The surface this nanobody covers is mostly helical, a patch of aromatic and aliphatic side chains with charged residues along one edge. It belongs to a helix-turn-helix transcriptional regulator from Latilactobacillus sakei.

Target sequence: MAQEFLVGSANLKKIFKQETGTSIMTYFKTIKMDTAKEWLAGHQKSITEVANQLGFSSSHHFSTAFKKSTGLSPTDYYKQLITIK

Starting nanobody: QVQLVESGGGLVQAGGSLRLSCAASGSISSIKAMGWYRQAPGKQRELVAVIAKRGSTDYADSVEGRSTISSDNAKNTVYLQLSSLKPEDTAVYYCNAFRLPRGSYSNGYFYWGQGTQVTVSS

Co-folded model of the target and the binder:
Amino acid sequence: MAQEFLVGSANLKKIFKQETGTSIMTYFKTIKMDTAKEWLAGHQKSITEVANQLGFSSSHHFSTAFKKSTGLSPTDYYKQLITIK
Amino acid sequence: QVQLVESGGGLVQAGGSLRLSCAASGSISSIKAMGWYRQAPGKQRELVAVIAKRGSTDYADSVEGRSTISSDNAKNTVYLQLSSLKPEDTAVYYCNAFRLPRGSYSNGYFYWGQGTQVTVSS
């Protein structure tokens, strides 16, 4: 165990920057995209709900980031999962 | 509660390649992401690459196109393949993991490995 933080978004960002000298934003963006995959695969949240709950300023910003990360828009990703079974 | 063990560092010529490994053990089921950082002498530690549990990845601009992060979830091991290495890539490379126990945003844990030295000679 190297180090332990209490996570609140502002506190975590501050401690992380102090320890590493870099922004944690890329790290948490990657986790957000991974969480988006999970929530879309669960079919329990709309794309708008996913964007809002992950803290994106708009569904458009979420869709752009998600497509860059996965190669598919959130709509196409959700549609793909529905049509598999 | 998480231990991280890095391996694969060493001395390599410019233009060469190395594969770094990081094995995680302990309370690993709630790990959300693992990543690689590096710290060159006299500089601050910087992110190199990150991979999340479901395969989402991202890379620092300085290594984009020259590195690949991947995972073997069965072995709880993350790999960083470095290619086209430059002397500027000389640093101690640190593995890290972010663990977020189920349902908690207030009690996350960051873990660091001991580091492995990568030295790129011209």
């Amino acid at each position: 165990m190297a180090q332990e933080f209490l996570v609140g978004s502002a506190n975590l960002k501050k401690i992380f920057k102090q320890e590493t000298g870099t922004s944690i934003m890329t790290y948490f963006k990657t986790i957000k995209m991974d969480t988006a995959k999970e929530w879309l695969a669960g079919h329990q949240k709309s794309i708008t709900e996913v964007a809002n709950q992950l803290g994106f300023s708009s569904s458009h910003h979420f869709s752009t980031a998600f497509k860059k990360s996965t190669g598919l828009s959130p709509t196409d990703y959700y549609k793909q999962l529905i049509t598999i079974k | 509660q998480v231990q991280l063990v890095e391996s694969g560092g060493g001395l390599v010529q410019a233009g060469g390649s190395l594969r770094l490994s990081c094995a995680a053990s302990g309370s690993i089921s709630s790990i959300k992401a693992m990543g690689w950082y590096r710290q060159a002498p006299g500089k601050q530690r910087e992110l190199v690459a990150v991979i999340a549990k479901r395969g989402s990845t991202d890379y620092a601009d300085s290594v984009e196109g020259r590195s690949t992060i991947s995972s073997d979830n069965a072995k709880n091991t993350v790999y960083l393949q470095l290619s086209s290495l430059k002397p500027e890539d000389t640093a101690v490379y640190y593995c890290n993991a972010f663990r977020l126990p189920r349902g908690s945003y207030s009690n996350g844990y960051f873990y660091w490995g001991q580091g492995t030295q990568v030295t790129v000679s011209s």

Every structure and binding outcome here is computed, and none is measured. Numbering runs sequentially along each chain, with no antibody scheme. Substitutions are always in the binder, and each round is compared with the parent sequence, the best design so far.

What does p.Ala52Arg do in CDR2, where the alanine rests against the target's Thr30 and Asp34? It brings a large predicted loss, with no reliable model of the complex. Arginine could in principle pair with the aspartate, but there is probably too little room for it.

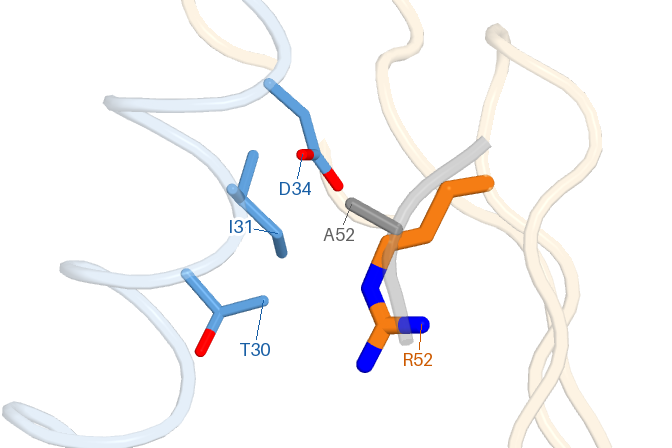
p.Ala52Arg beside the target's Thr30, Ile31 and Asp34, with the old side chain gray, the new one orange and target residues blue. Throughout, dashed lines are the polar contacts of just the one model drawn; the discussion ignores those that don't recur across predictions.

How do p.Phe98His and p.Ser106His fare in CDR3? Phe98 lies against the target's Val7, Tyr27, Phe28 and Ile31, while Ser106 makes a backbone hydrogen bond with its Val7. The predicted loss is large, and no dependable pose emerges. A polar histidine may suit that oily patch poorly, though either substitution could be responsible.

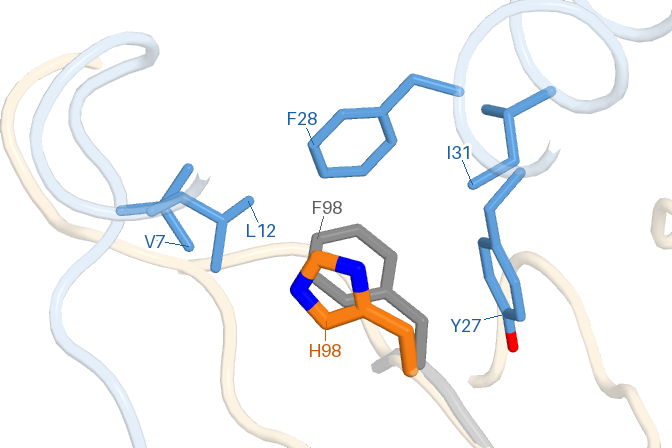
p.Phe98His laid onto the parent's pose, near the target's Val7, Tyr27, Phe28 and Ile31.

What about p.Gly55Val, at a CDR2 glycine whose backbone hydrogen-bonds to the target's Asp34? Predicted binding falls sharply, leaving the nanobody's placement uncertain. Glycine allows turns that a branched side chain resists, so valine may distort the loop.

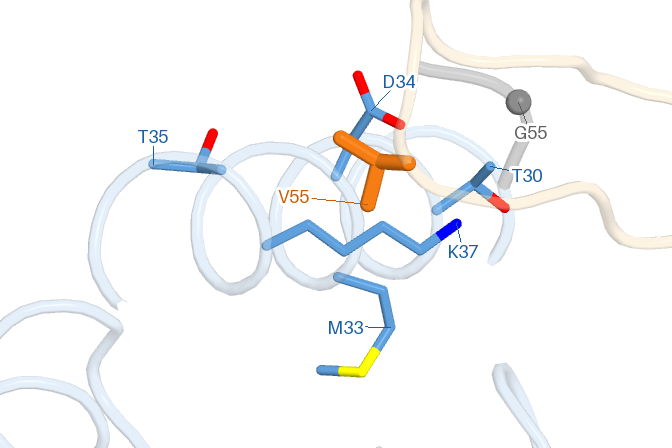
p.Gly55Val laid onto the parent's pose, near the target's Met33, Asp34 and Lys37.

What follows from p.Met34Arg and p.Arg54Tyr? The binder's Met34, in CDR1, only grazes the target's Tyr27. Arg54, in CDR2, lies against the target's Asp34, Lys37 and Glu38, bonding to the first two through its backbone and forming a salt bridge with the third. The prediction is essentially unchanged. Arg34 stays peripheral, while Tyr54 keeps the Asp34 bond and rests on Asp34 and Glu38, suggesting that the salt bridge is dispensable.

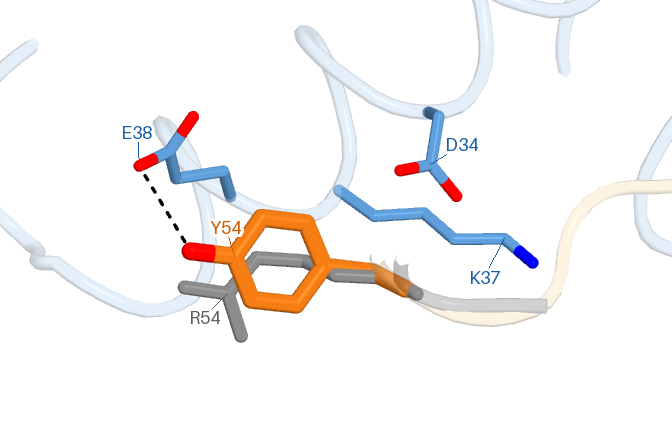
p.Arg54Tyr with the target's Asp34, Lys37 and Glu38.

How does the trio p.Ala52Gly, p.Thr57Trp and p.Tyr105Arg perform? Ala52 sits against the target's Thr30 and Asp34, Thr57 in CDR2 brushes its Thr30, and Tyr105 in CDR3 brushes its Val7. The result is a predicted gain, and all three enter the parent sequence.

Trp57 spreads over the target's Ser69, Thr70 and Gly71 and hydrogen-bonds to Lys68 and Ser69, largely through backbone atoms. Gly52 makes only light contact, and Arg105 nothing lasting. The binder's Ser56 now leans on the target's Met33 instead of Asp34 and loses its bond to Lys37, while the binder's Ala33 loses one to the target's Tyr27. The added surface under tryptophan is a plausible explanation, but no variant isolates it.

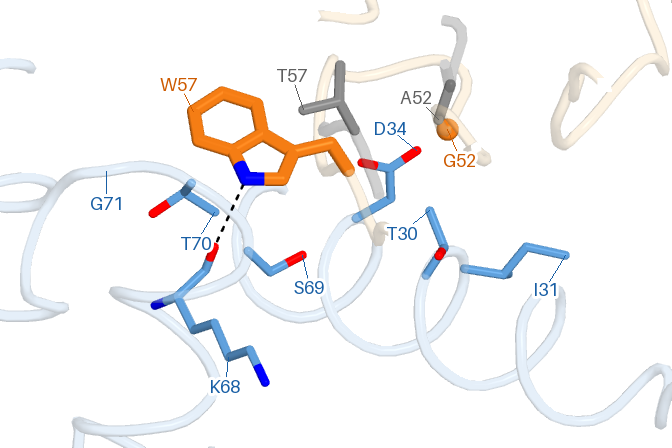
p.Thr57Trp and p.Ala52Gly with the target's Thr30, Asp34 and Lys68 through Gly71.

Does p.Lys53Arg matter, at a CDR2 residue whose backbone bonds to the target's Asp34? Predicted binding holds level, and the parent stays. Arginine makes the same bond, as expected of a contact that does not use the side chain.

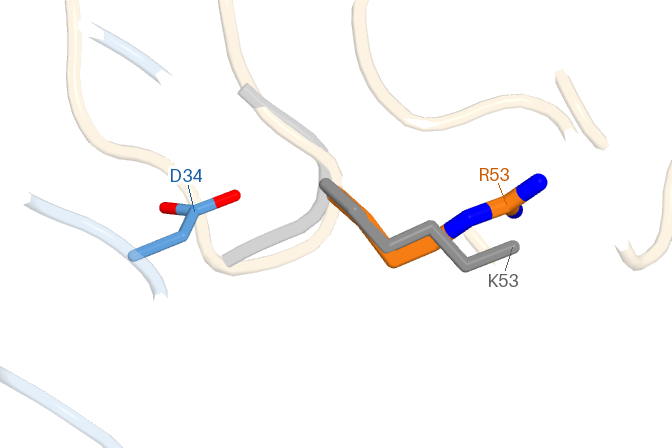
p.Lys53Arg next to the target's Asp34.

What happens with p.Arg54Lys, p.Phe98Tyr and p.Tyr111Arg? Arg54 contacts the target's Asp34, Lys37 and Glu38. Phe98 now nestles among its Leu12, Ile24, Tyr27, Phe28 and Ile31, and Tyr111 in CDR3 touches its Ala2 and Glu4. A large predicted loss follows, without a trustworthy pose. Burying tyrosine's hydroxyl among hydrophobic residues could be costly, but the three effects cannot be separated.

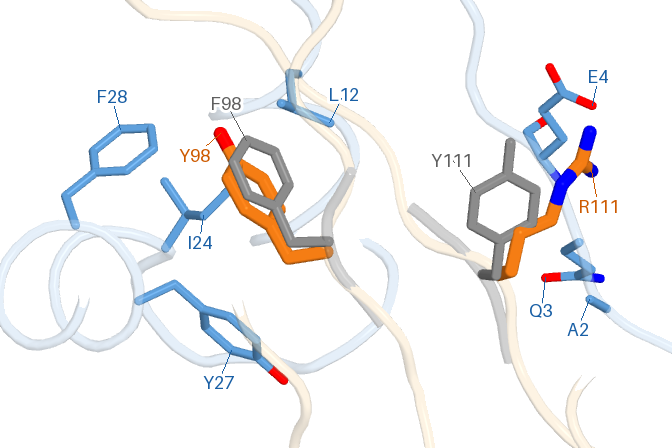
p.Phe98Tyr and p.Tyr111Arg laid onto the parent's pose, near the target's Ala2, Glu4, Leu12 and Tyr27.

And if p.Phe98Tyr is paired with p.Asn96Leu? In CDR3, Asn96 hydrogen-bonds to the target's Tyr27, which Phe98 also touches within its hydrophobic patch. This too is a heavy predicted loss, with no settled complex. Leucine's side chain cannot make that hydrogen bond, and Tyr98 is shared with the previous round, so both are suspects.

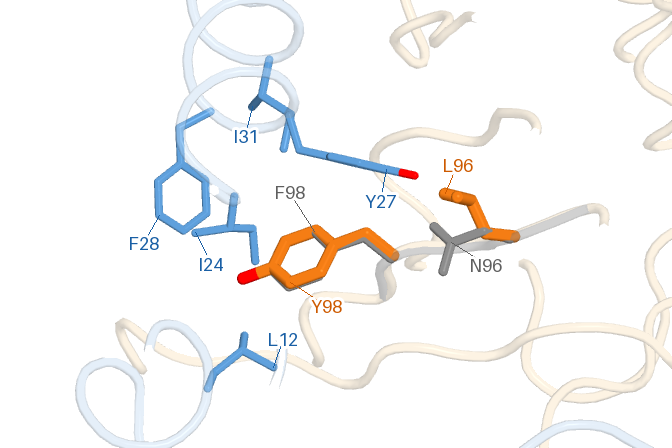
p.Phe98Tyr and p.Asn96Leu laid onto the parent's pose, near the target's Ile24, Tyr27 and Ile31.

What do p.Ser56Trp and p.Asp58Tyr make of CDR2? Ser56 touches the target's Met33 and hydrogen-bonds to both the backbone and side chain of its Asp34. Asp58 rests on the target's Thr26 and forms a salt bridge with its Lys29. The pair gives a large predicted loss and cannot be placed with confidence. Two bulky rings probably fit badly where small polar groups had specific partners.

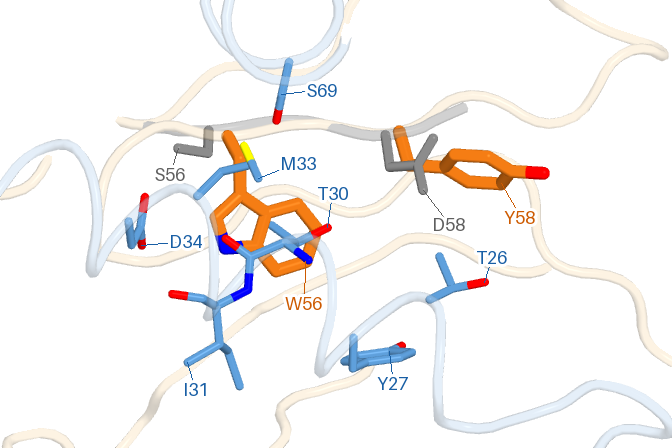
p.Ser56Trp and p.Asp58Tyr laid onto the parent's pose, near the target's Thr26, Met33 and Asp34.

What does p.Asp58Tyr do alone, replacing that partner of the target's Thr26 and Lys29? The predicted loss is again large, with no credible pose. This substitution is enough by itself, perhaps because it removes the charge pairing, adds bulk, or both.

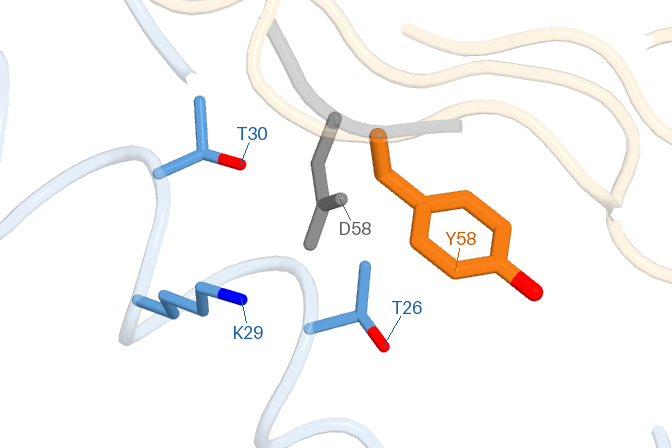
p.Asp58Tyr laid onto the parent's pose, with the target's Thr26, Lys29 and Thr30.

How do two methionines, p.Gly52Met and p.Asp58Met, compare? Gly52 skims the target's Thr30 and Asp34, and Asp58 pairs with its Lys29. Predicted binding drops steeply, and the pose is unresolved. Either could explain it, since Met52 may crowd the helix as arginine seemed to, and Met58 has no charge to offer the lysine.

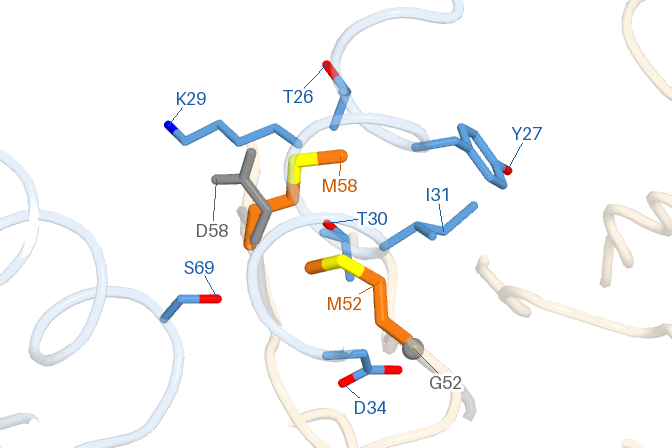
p.Asp58Met and p.Gly52Met laid onto the parent's pose, near the target's Thr26, Lys29, Thr30 and Asp34.

Where do p.Arg54Leu and p.Gly108Arg lead? Arg54 lies on the target's Asp34 and Glu38, with backbone bonds to Asp34 and Lys37. Gly108 in CDR3 lightly touches the target's Phe5, Leu6, Val7 and Leu12. Together they yield a predicted gain and join the parent sequence.

Leu54 preserves the arginine's contacts, and Arg108 finds no stable partner, but the pose shifts. The binder's framework Tyr37 gains a hydrogen bond to the target's Thr22. The binder's Tyr109 trades the target's Glu4 for Leu12, and its Phe110 trades the target's Phe5 for Ile15. This reseating may be the benefit, though neither substitution can be credited alone.

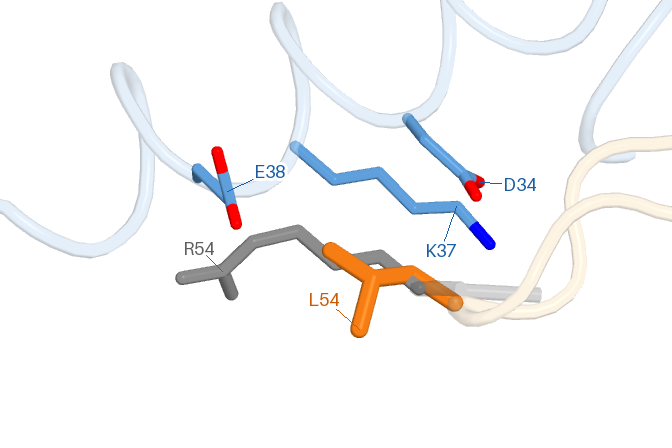
p.Arg54Leu with the target's Asp34, Lys37 and Glu38.

What is the effect of p.Asn107Arg, at a CDR3 position with no persistent target contact? There is no appreciable predicted change, so it is not kept. Arginine is equally unattached and probably faces solvent.

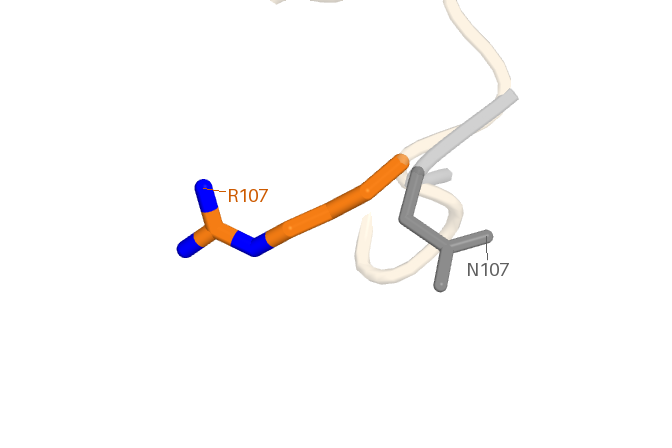
p.Asn107Arg, with no target residue close enough to draw.

What comes of p.Leu54Arg, p.Ser56His and p.Leu100Ile? Leu54 contacts the target's Asp34, Lys37 and Glu38, Ser56 bonds to its Asp34 beside Met33, and Leu100 in CDR3 grazes its Leu12. They produce a large predicted loss and no reliable pose. Earlier parents accommodated Arg54, so histidine disrupting the serine's bonds is a reasonable guess, though untested alone.

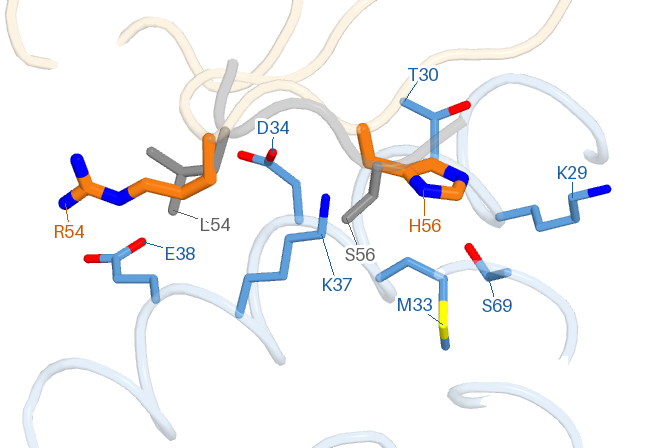
p.Ser56His and p.Leu54Arg near the target's Met33, Asp34, Lys37 and Glu38.

How about two threonines, p.Gly55Thr and p.Phe98Thr? Gly55 now just brushes the target's Asp34, Lys37 and Ser69, while Phe98 presses against its Leu12, Phe16, Ile24, Tyr27 and Ile31. The predicted loss is large. Thr55 adds a hydrogen bond to Lys37, but Thr98 reaches only Phe16 and Tyr27, and the binder's Ala33 loses the target's Ile31. An underfilled hydrophobic patch is a likely cost, and branching at position 55 may be another.

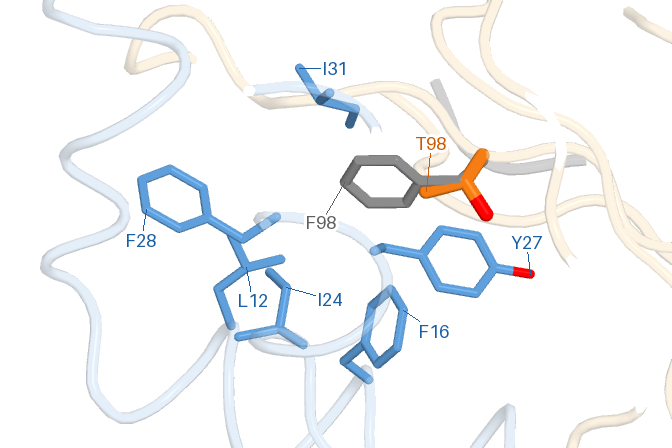
p.Phe98Thr among the target's Leu12, Phe16, Ile24, Tyr27, Phe28 and Ile31.

What does p.Lys53Arg do in this parent, where the lysine's backbone still bonds to the target's Asp34? Once more the prediction is about even. The bond persists, apparently indifferent to which basic side chain is present.

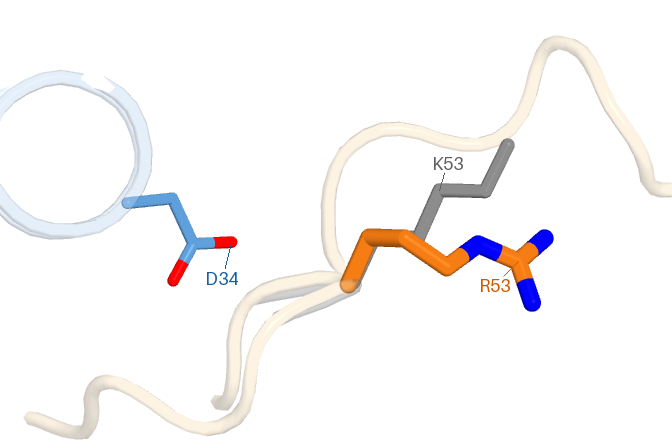
p.Lys53Arg and the target's Asp34.

What about p.Phe110Leu, at a CDR3 ring lying against the target's Ile15, Phe16 and Glu19? It delivers a predicted gain and becomes part of the parent sequence. Leucine keeps Phe16 and Glu19 but gives up Ile15. The smaller side chain may sit more comfortably, although the contacts alone do not explain the improvement.

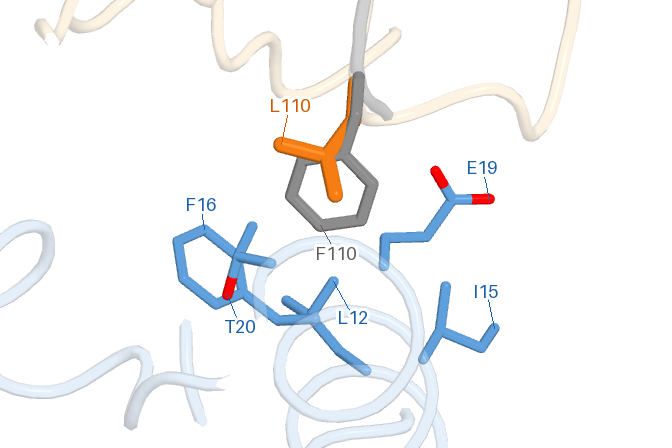
p.Phe110Leu near the target's Ile15, Phe16 and Glu19.

How do p.Asp58Asn, p.Ser106Asn and p.Arg108Tyr play out? Asp58 meets the target's Thr26 and Lys29, while Ser106 and Arg108 have no regular partners. The outcome is a predicted loss. Asn58 swaps the salt bridge for hydrogen bonds to the target's Thr30 and Ser69, Asn106 skims its Val7 and Gly8, and Tyr108 settles on its Leu12 and Phe28. Meanwhile the binder's Phe98 and Tyr109 lose Leu12, and its Ala33 loses the target's Ile31. The new contacts may be worth less than those they replace.

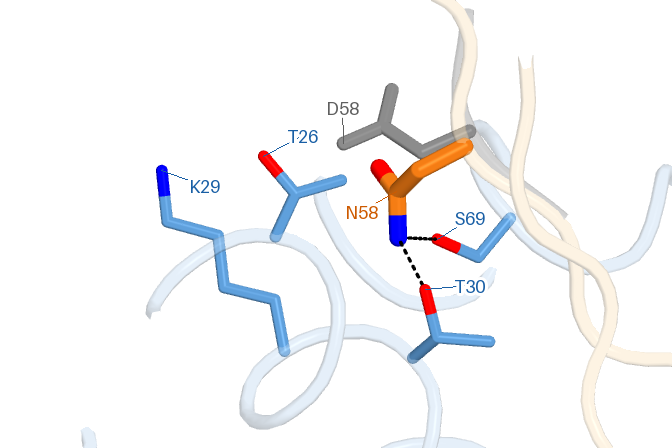
p.Asp58Asn with the target's Thr26, Lys29, Thr30 and Ser69.

What if p.Arg108Tyr comes with p.Lys53Arg? Arg108 has no sustained contact, and Lys53 has its backbone bond to the target's Asp34. This combination also shows a predicted loss. Arg53 keeps the bond, while Tyr108 lies on the target's Val7, Leu12 and Ile24, and the pose moves. The binder's Phe98 exchanges Leu12 for the target's Phe28, and its Ala33 and Leu47 lose the target's Ile31 and Thr26, respectively. Since p.Lys53Arg was neutral in earlier parents, the likelier cause is tyrosine competing with Phe98 for the same surface.

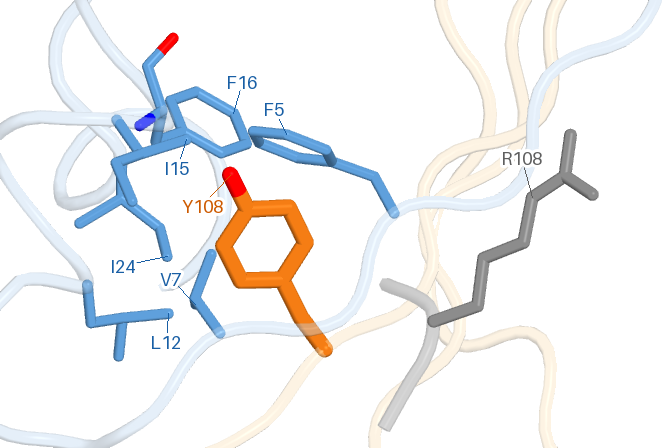
p.Arg108Tyr with the old binder laid onto the new pose, near the target's Val7, Leu12 and Ile24.

The best design overall carries p.Ala52Gly, p.Arg54Leu, p.Thr57Trp, p.Tyr105Arg, p.Gly108Arg and p.Phe110Leu. It shows a large predicted gain over the start, with a confidently modelled interface.

Final nanobody: QVQLVESGGGLVQAGGSLRLSCAASGSISSIKAMGWYRQAPGKQRELVAVIGKLGSWDYADSVEGRSTISSDNAKNTVYLQLSSLKPEDTAVYYCNAFRLPRGSRSNRYLYWGQGTQVTVSS

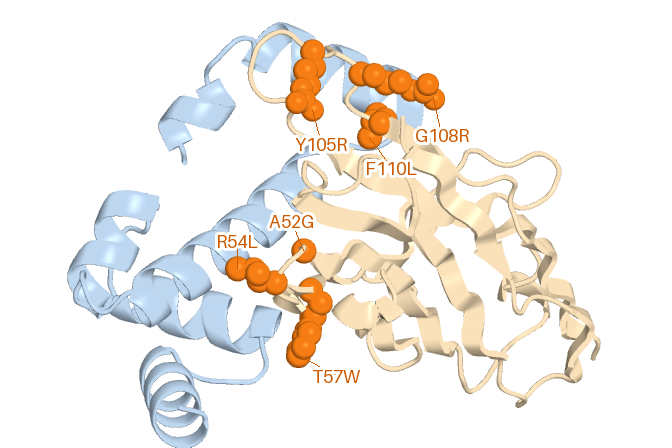
The whole final complex, with the target pale blue, the binder pale orange and side chains that differ from the start as orange spheres.

The predictions favor a binder that covers the target's hydrophobic patch of Leu12, Phe16, Ile24, Tyr27 and Ile31 with phenylalanine at position 98, supported by Tyr109, and with leucine at 110 against the target's Phe16 and Glu19. The binder's Asn96 and Tyr37 add hydrogen bonds to the target's Tyr27 and Thr22.

In CDR2, they favor a tiny residue at 52, glycine at 55, and serine at 56, which joins the backbone of 53 and 54 in bonding to the target's Asp34. Position 54 needs no positive charge. The preferred design also has tryptophan at 57 over the target's Ser69 through Gly71, and aspartate at 58 facing its Lys29.

The predictions argue against bulk at 52, 56 or 58, branching at 55, more polar side chains at 98, and tyrosine at 108, though several of these were tried only in combination. On this surface, an added contact appears worthwhile only when it leaves the central packing intact.